A glutamate on a helical face of the target, an acylphosphatase from Desulfovibrionaceae, sat ringed by polar side chains from the binder, an antibody Fv. Every structure and every change in binding described here came from computation, not from measurement.

Target sequence: MLSYTCVVEGKVTGGNFQSWVQSTAQLLGLKGWVRNVADRKAEILLQGDAAKFTAFREHLLAEAPIVDRGEITCNTIEYDKVFDVFEIRG

Starting Fv: VH: QVQLVQSGAEVKKPGASVKVSCKASGYISPLDQIHWVRQAPGQGLEWMGYINLKYGRTKYNEKFKGKATMTSDTSASTAYMELSSLRSDDTAVYYCARLDELILLPLYWGQGTTVTVSS VL: DIVMTQSPSTLSASVGDRVTITCKASQSVDNKLAWYQQKPGKAPKLLISDASTLQSGVPSRFSGSGSGTEFTLTISSLQPDDFATYFCQQRRLLTITFGQGTKLEIK

Modelled complex:
Amino acid sequence: MLSYTCVVEGKVTGGNFQSWVQSTAQLLGLKGWVRNVADRKAEILLQGDAAKFTAFREHLLAEAPIVDRGEITCNTIEYDKVFDVFEIRG
Amino acid sequence: QVQLVQSGAEVKKPGASVKVSCKASGYISPLDQIHWVRQAPGQGLEWMGYINLKYGRTKYNEKFKGKATMTSDTSASTAYMELSSLRSDDTAVYYCARLDELILLPLYWGQGTTVTVSS
Amino acid sequence: DIVMTQSPSTLSASVGDRVTITCKASQSVDNKLAWYQQKPGKAPKLLISDASTLQSGVPSRFSGSGSGTEFTLTISSLQPDDFATYFCQQRRLLTITFGQGTKLEIK
Repeated sequence: MLSYTCVVEGKVTGGNFQSWVQSTAQLLGLKGWVRNVADRKAEILLQGDAAKFTAFREHLLAEAPIVDRGEITCNTIEYDKVFDVFEIRG
Repeated sequence: QVQLVQSGAEVKKPGASVKVSCKASGYISPLDQIHWVRQAPGQGLEWMGYINLKYGRTKYNEKFKGKATMTSDTSASTAYMELSSLRSDDTAVYYCARLDELILLPLYWGQGTTVTVSS
Repeated sequence: DIVMTQSPSTLSASVGDRVTITCKASQSVDNKLAWYQQKPGKAPKLLISDASTLQSGVPSRFSGSGSGTEFTLTISSLQPDDFATYFCQQRRLLTITFGQGTKLEIK
């Protein structure tokens, strides 16, 4: 199964970034999780159709609520676990 | 079925302002965007920008910054575009269009609102 | 910004003709190119997305091709309903640029 990761740089804490990511992924039918790994860094794991991921990435780049946004980098990865929801992880 | 209904035609004098409305039917999602496109008489389509209906975030074509102001009323499922300091060359049909969130293109269009600026 | 240039600006043709409209981008847009049809007094209608994907309800006589910087819209056998203005359109990060349009007129 193909999965995708995105690494987000910018201020992702103190706002609605994680809830925005969860809502957007759910609307597009993507599973996985988001977590903030530092004040200015988050990681997102996404599982689903390539078209759904592409739409998610375009919305992320265009509209994600990130203060002082840095780079956003996404990659295709192999991931052994399969998720049935999209959740927020610390 | 998604439908967009725009406010009626407007006739304005130079220097006035006008506010065009665009009411969306159906469910409003976090990804719903209303794009504004103008078409002067006999001319092509010109993208003005978009607004996210739920969060009010906007993106403007640089050409229209300072001329156009886009706002939304999420509870009324309505986007607005206000044009300020009208000139005769602002005479055009103004369309709103709703983005399809998967194909990432304006798919559903309003009927257009004719704004005429004349002295 | 990416400039989209259509040719020709006006095209005269007869029912049954095969016509081709060209759209050039000032820089690569990969396959992120759409075609719209507009009739007088009406809003534009999406015909083709992603350079070649025909939208539901659009007749199969319409086809699109190209990638990168050069794209074509082809109508294989013109029907009376096809006389309209056609626009190409690109998008990047949900921003949009239209070509200037090609008016297809009856000869």

Binder residues carry VH or VL and are numbered sequentially along each chain, not by an antibody scheme; residues without a prefix are the target's. The glutamate was E63, which took hydrogen bonds from VH Q33, VH Y50 and VH N52 and formed a salt bridge with VH R57. Nearby, CDR-H1 covered a largely nonpolar patch around L27, while leucines from CDR-H3 and CDR-L3 lay along the helix from K52 to A62, where VL R91 paired with E58. This design was the first running best.

The first variant carried VH S29F, replacing a CDR-H1 serine that rested against L27. The mutation sharply lowered predicted affinity. The complex could not be modelled reliably, so no new contacts could be read, but a phenyl ring may have been too bulky for this spot.

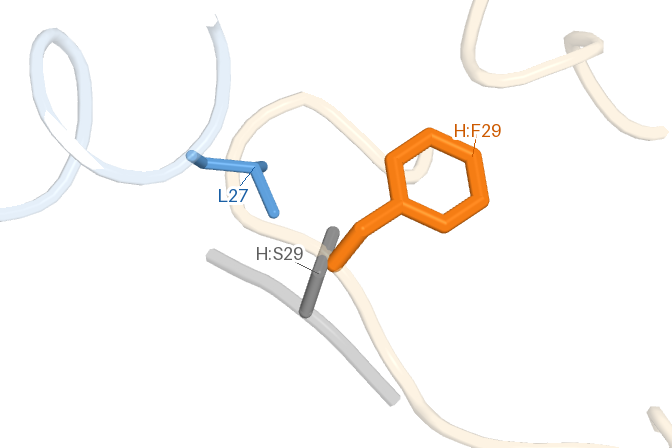
VH S29F beside L27, laid onto the earlier design's pose, with the old side chain gray, the new one orange and the target's residues blue. The close-ups each come from a single predicted structure, whose polar contacts are dashed; the text goes by what most predictions agree on, which may be fewer bonds.

VH Q33E put an acid in place of the CDR-H1 glutamine that hydrogen-bonded to E63. Evaluated for its effect on binding, it was predicted to be strongly unfavorable. No trustworthy pose emerged. Glutamate keeps the shape of glutamine but loses its hydrogen-bond donor, and its charge would probably have repelled E63.

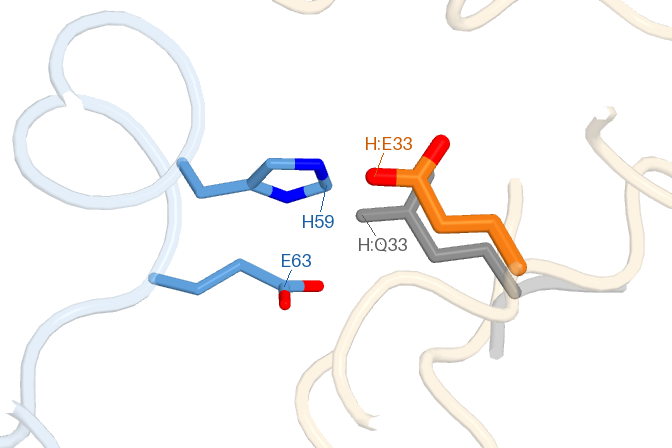
VH Q33E with H59 and E63, overlaid on the earlier design's pose.

The next variant combined VH R57Y, VH I103L and VL L93G. VH R57 in CDR-H2 had held both the side chain and the backbone of E63, VL L93 in CDR-L3 had leaned on L61, and VH I103 in CDR-H3 had no lasting contact. With these mutations, the complex was predicted to form far less readily, and its geometry was uncertain. Losing the salt bridge or stripping away the leucine side chain could each have been costly, but their effects could not be separated.

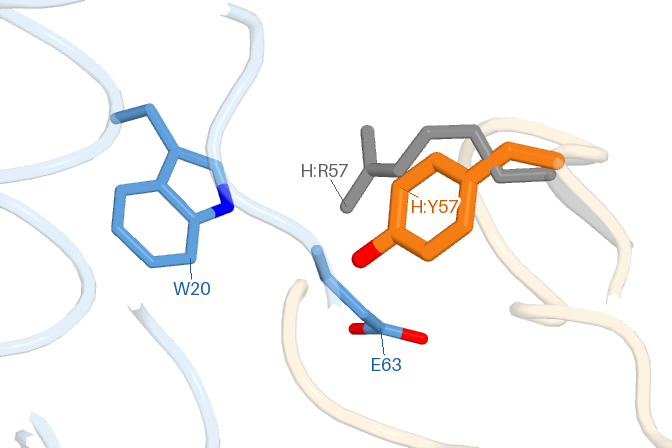
VH R57Y with W20 and E63, overlaid on the earlier design's pose.

VH R57Y was also tried with VH Y55L and VH L102V. Besides the arginine on E63, this changed a CDR-H2 tyrosine with no regular partner and a CDR-H3 leucine that lay against K52. This binder was expected to bind far less avidly than the running best, and it could not be placed with confidence. The missing arginine, shared with the previous variant, was a plausible cause, though it was never tested alone.

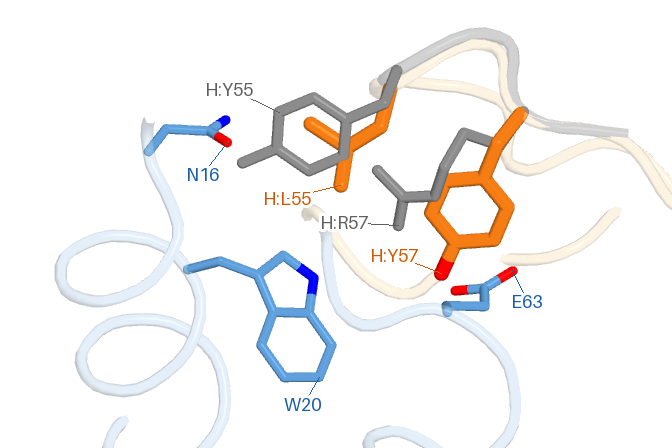
VH R57Y and VH Y55L with N16, W20 and E63, overlaid on the earlier design's pose.

VH Y55R changed only that unengaged CDR-H2 tyrosine, still in the starting design. The prediction against the target was favorable, and the variant became the running best. The arginine hydrogen-bonded to T24, and VL L94 came against E63. Meanwhile VH S29 eased off L27, and the hydrogen bonds from VH N52 to E63 and from the VH E101 backbone to H59 dropped out. The long side chain may have helped by reaching a polar partner and adding positive charge near an acidic site.

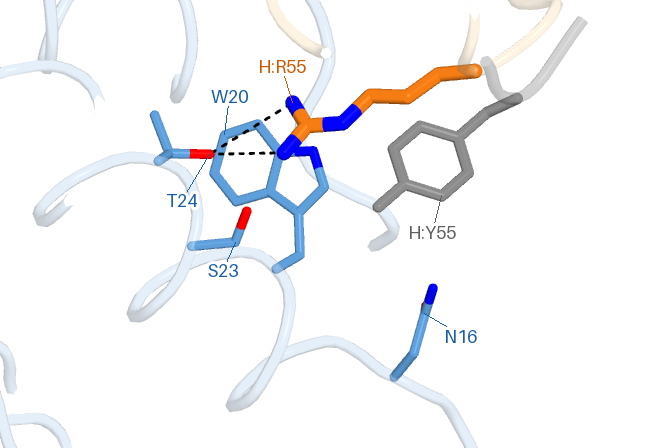
VH Y55R with N16, W20, S23 and T24.

On that background, VH S29N enlarged a serine that now only grazed L27. The modelled hold on the target was looser, and the mutation was set aside. The asparagine did settle against L27, so the contacts did not explain the loss.

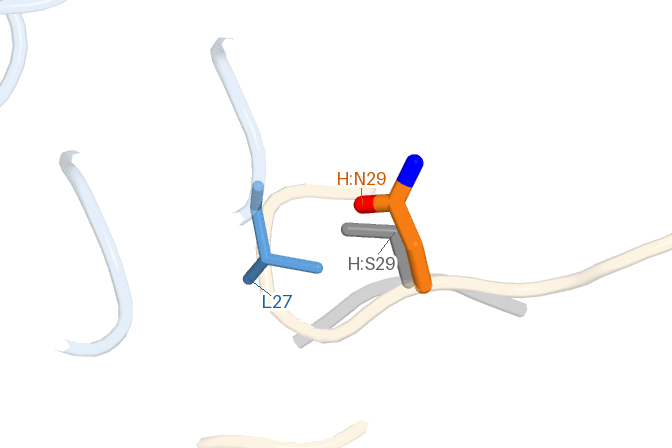
VH S29N next to L27.

VH Q33H exchanged the glutamine bonded to E63 for a histidine. This lowered the computed affinity, and the glutamine stayed. The histidine kept the hydrogen bond and also pressed against E63, leaving no obvious missing contact. A rigid ring may have fitted this polar cluster less comfortably than a flexible amide.

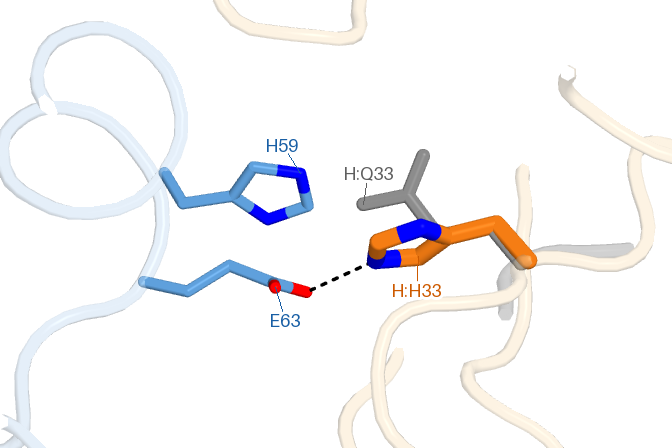
VH Q33H with H59 and E63.

VH P30I replaced a CDR-H1 proline that lay against L27 in the running best. The computed call on binding was favorable, and the mutation was carried forward. Isoleucine spread across W20, S23 and L27, and VH S29 returned to L27. VH R55 left T24 for a salt bridge and a backbone hydrogen bond with E63, while VH Q33 and VL L94 let go of that glutamate. Wider nonpolar coverage of the helix was the likely benefit, although removing proline may also have let the loop resettle.

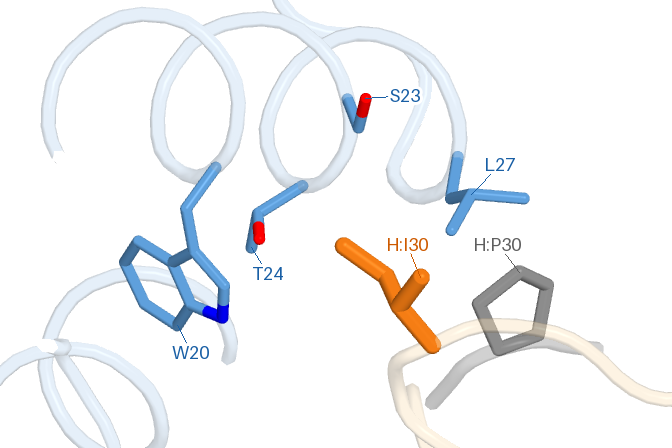
VH P30I with W20, S23, T24 and L27.

VH I30L then swapped the isoleucine spanning W20, S23 and L27 for its isomer. The complex was predicted to form less readily, so isoleucine was retained. Leucine reached only L27, VH S29 lost L27, and VH L31 lost T24. VH R55 traded its backbone bond to E63 for contacts with W20 and S23, and VH Q33 regained E63. Since the isomers are similarly hydrophobic, shape probably mattered, with branching close to the backbone suiting this surface.

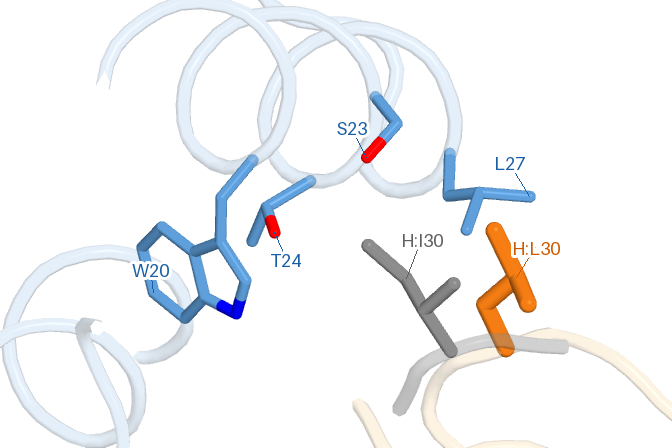
VH I30L with W20, S23, T24 and L27.

In CDR-L3, VL L94F replaced a leucine that touched A62. The binder was expected to bind more avidly than the running best, and took its place. The phenylalanine kept A62 and extended over E58 and H59, while VH L104 gave up H59. A broad, flat ring apparently covered this stretch of helix better than leucine could.

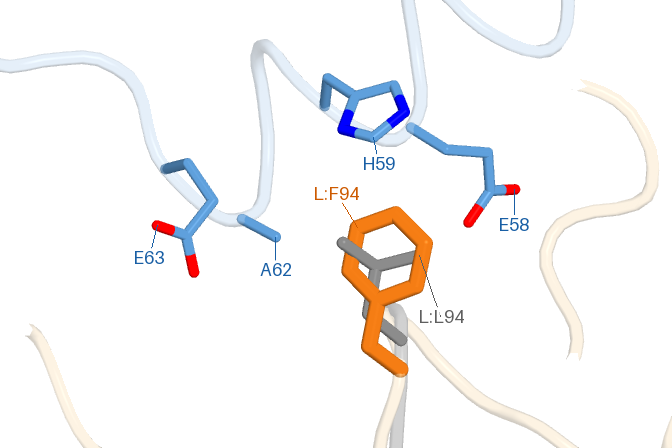
VL L94F with E58, H59, A62 and E63.

VH N52K introduced a lysine where the CDR-H2 asparagine was only brushing E63. Against this target, the prediction was strongly unfavorable. The lysine did lie against E63 and form a salt bridge, and VH Q33 bonded to E63 again, but VH R55 lost its own salt bridge and the VH E101 backbone lost its bond to H59. Another long cation beside VH R55 and VH R57 probably crowded the site and competed for the same carboxylate.

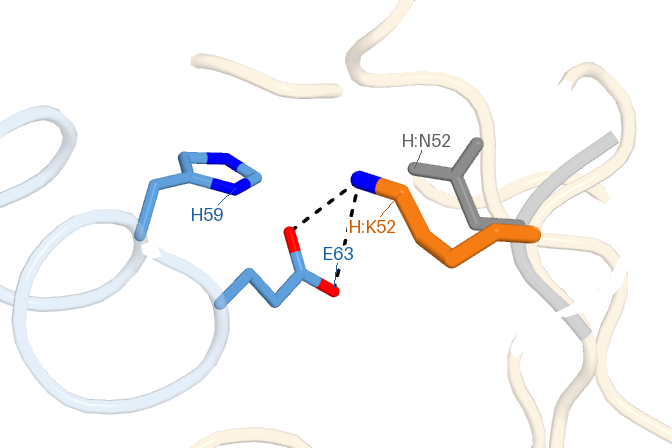
VH N52K with H59 and E63.

VH L104W enlarged the CDR-H3 leucine seated on A55 and E58. The predicted hold on the target became much looser. Tryptophan touched H59 instead, VH E101 and VH L102 both came away from L28, and VL F94 took over L61 from VL L93. A salt bridge from VL K32 to E58 and a hydrogen bond from VH Q33 to E63 appeared without making up the difference. The indole seemed too large for the leucine's seat and likely displaced its neighbors.

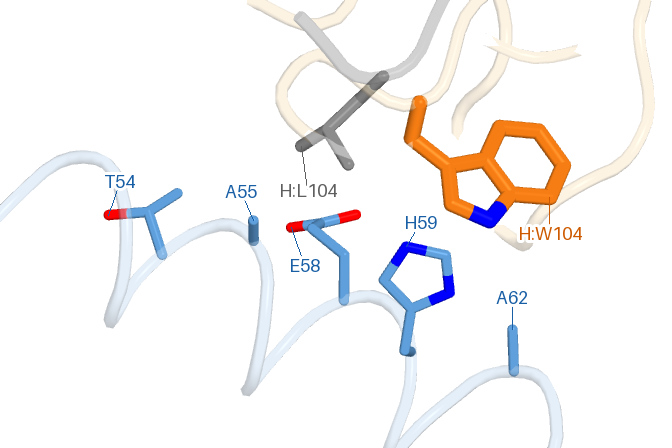
VH L104W with T54, A55, E58, H59 and A62.

Another variant joined VH L31K, VH R57N and VH L99D. VH L31 in CDR-H1 had nestled among T24, L27, L28 and H59, VH R57 had paired with E63, and VH L99 in CDR-H3 had skimmed H59. Together the mutations greatly lowered predicted affinity and left no dependable model of the complex. Putting charges in place of leucines and removing a salt bridge were all plausible penalties, and none could be singled out.

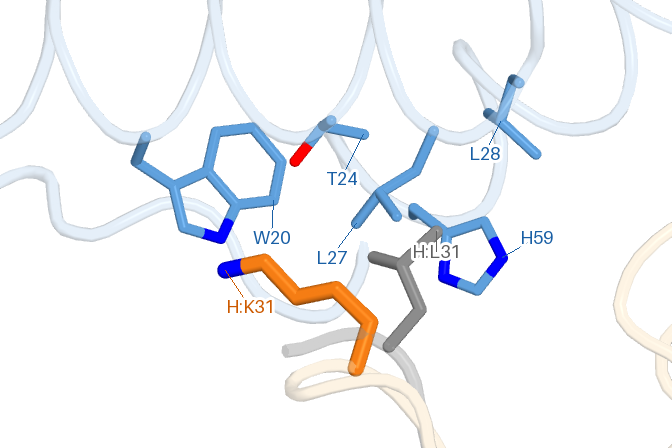
VH L31K with W20, T24, L27, L28 and H59, overlaid on the earlier design's pose.

VH R55Y restored the original tyrosine, removing the arginine's salt bridge and backbone hydrogen bond with E63. The predicted effect on binding was about neutral, and the running best kept its arginine. The tyrosine made only glancing contact with N16 and W20. Arginine's earlier advantage thus seemed to depend on context, perhaps mattering less once VH I30 and VL F94 were present.

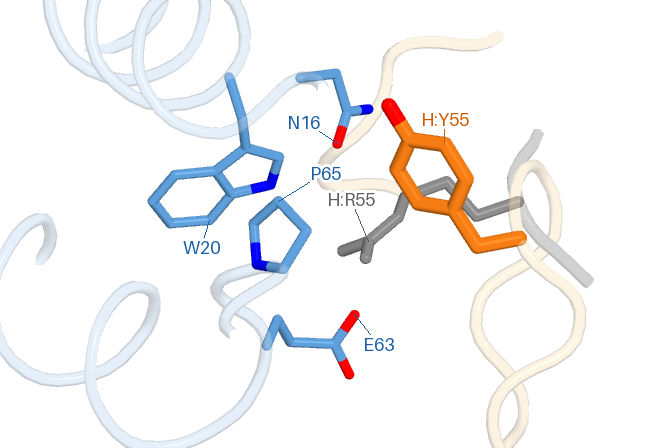
VH R55Y with N16, W20, E63 and P65.

VH L104Y placed a tyrosine where leucine met A55 and E58. In the prediction, the complex formed less readily, and leucine stayed. The ring lay on E58 and H59 but not A55. VL F94 shifted from H59 to L61, which VL L93 released, and VL K32 paired with E58. Both aromatics tried here gave up A55, and the larger cost more, suggesting limited room.

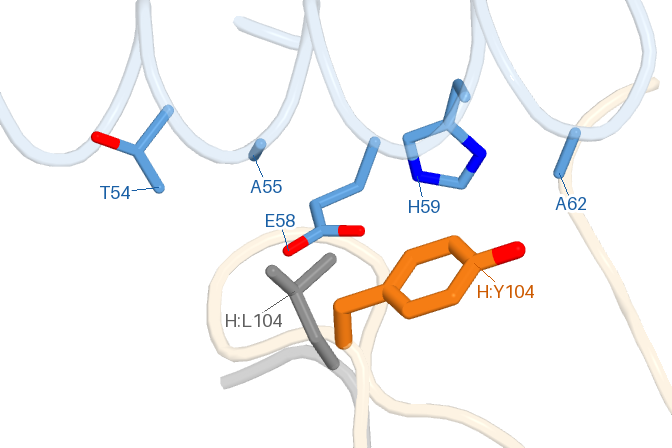
VH L104Y with T54, A55, E58, H59 and A62.

VH S29N, VH R55S and VL T95I were made together. The serine had rested on L27, the arginine had held E63, and the CDR-L3 threonine had no consistent contact. This binder was expected to bind more avidly than the running best, and all three mutations were kept. VH N29 stayed on L27, while neither VH S55 nor VL I95 steadily engaged the target. Elsewhere VH N52 closed against E63 and VH L104 regained H59. The gain may have been indirect and could not be assigned to one mutation, particularly as VH S29N alone had fared worse in an earlier background.

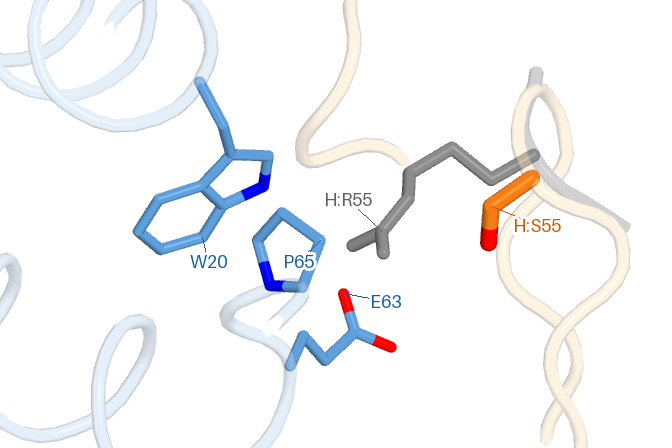
VH R55S with W20, E63 and P65.

VH N52S shortened the asparagine that now both hydrogen-bonded to E63 and lay against it. The computed hold on the target was looser. Serine preserved the hydrogen bond but not the close fit, and VH I30 lost L27. Taken with the lysine variant, this suggested that a neutral, medium-sized polar side chain suited the position.

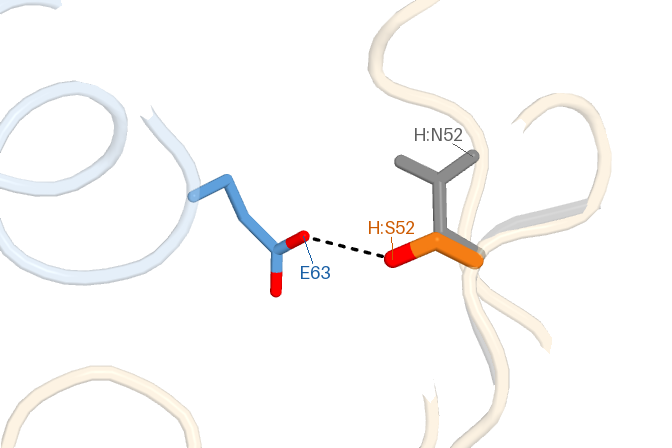
VH N52S next to E63.

The best design overall carried VH S29N, VH P30I, VH Y55S, VL L94F and VL T95I relative to the start. It was predicted to bind far better than the starting Fv, and its interface was modelled with confidence.

Final Fv: VH: QVQLVQSGAEVKKPGASVKVSCKASGYINILDQIHWVRQAPGQGLEWMGYINLKSGRTKYNEKFKGKATMTSDTSASTAYMELSSLRSDDTAVYYCARLDELILLPLYWGQGTTVTVSS VL: DIVMTQSPSTLSASVGDRVTITCKASQSVDNKLAWYQQKPGKAPKLLISDASTLQSGVPSRFSGSGSGTEFTLTISSLQPDDFATYFCQQRRLFIITFGQGTKLEIK

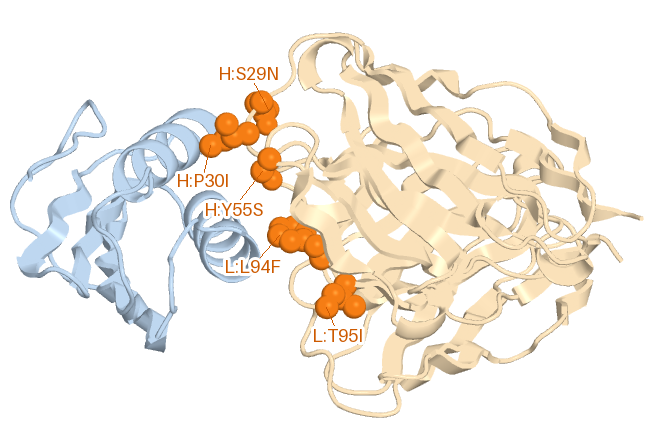
The whole final complex, with the target pale blue, the binder pale orange and the side chains that differ from the start as orange spheres.

The predictions favored a binder that covered the target's helices with well-fitted nonpolar side chains. In CDR-H1 that meant isoleucine at VH 30, rather than proline or leucine, ending up over S23, T24 and L27, with VH L31 beside it reaching L28 and H59. Along the other helix it meant an aromatic ring at VL 94 over E58, H59 and A62, and a leucine at VH 104 compact enough to sit on A55. VH L102 and VL L93 flanked these, and VL K32 and VL R91 met the charge of E58, although none of those was varied alone.

Around E63, the predictions favored neutral hydrogen-bond donors: asparagine at VH 52, alongside the unchanged VH Y50, and glutamine at VH 33, even though its bond did not persist. VH R57, finally bonded to the backbone of A62, looked worth keeping, since every variant lacking it fared far worse, albeit always with other mutations. VH 55 was more tolerant. The choices to avoid were an acid or a histidine at VH 33, a lysine or a serine at VH 52, and aromatic bulk at VH 29 or VH 104. A new salt bridge did not improve predicted binding when it came at the expense of the contacts around it.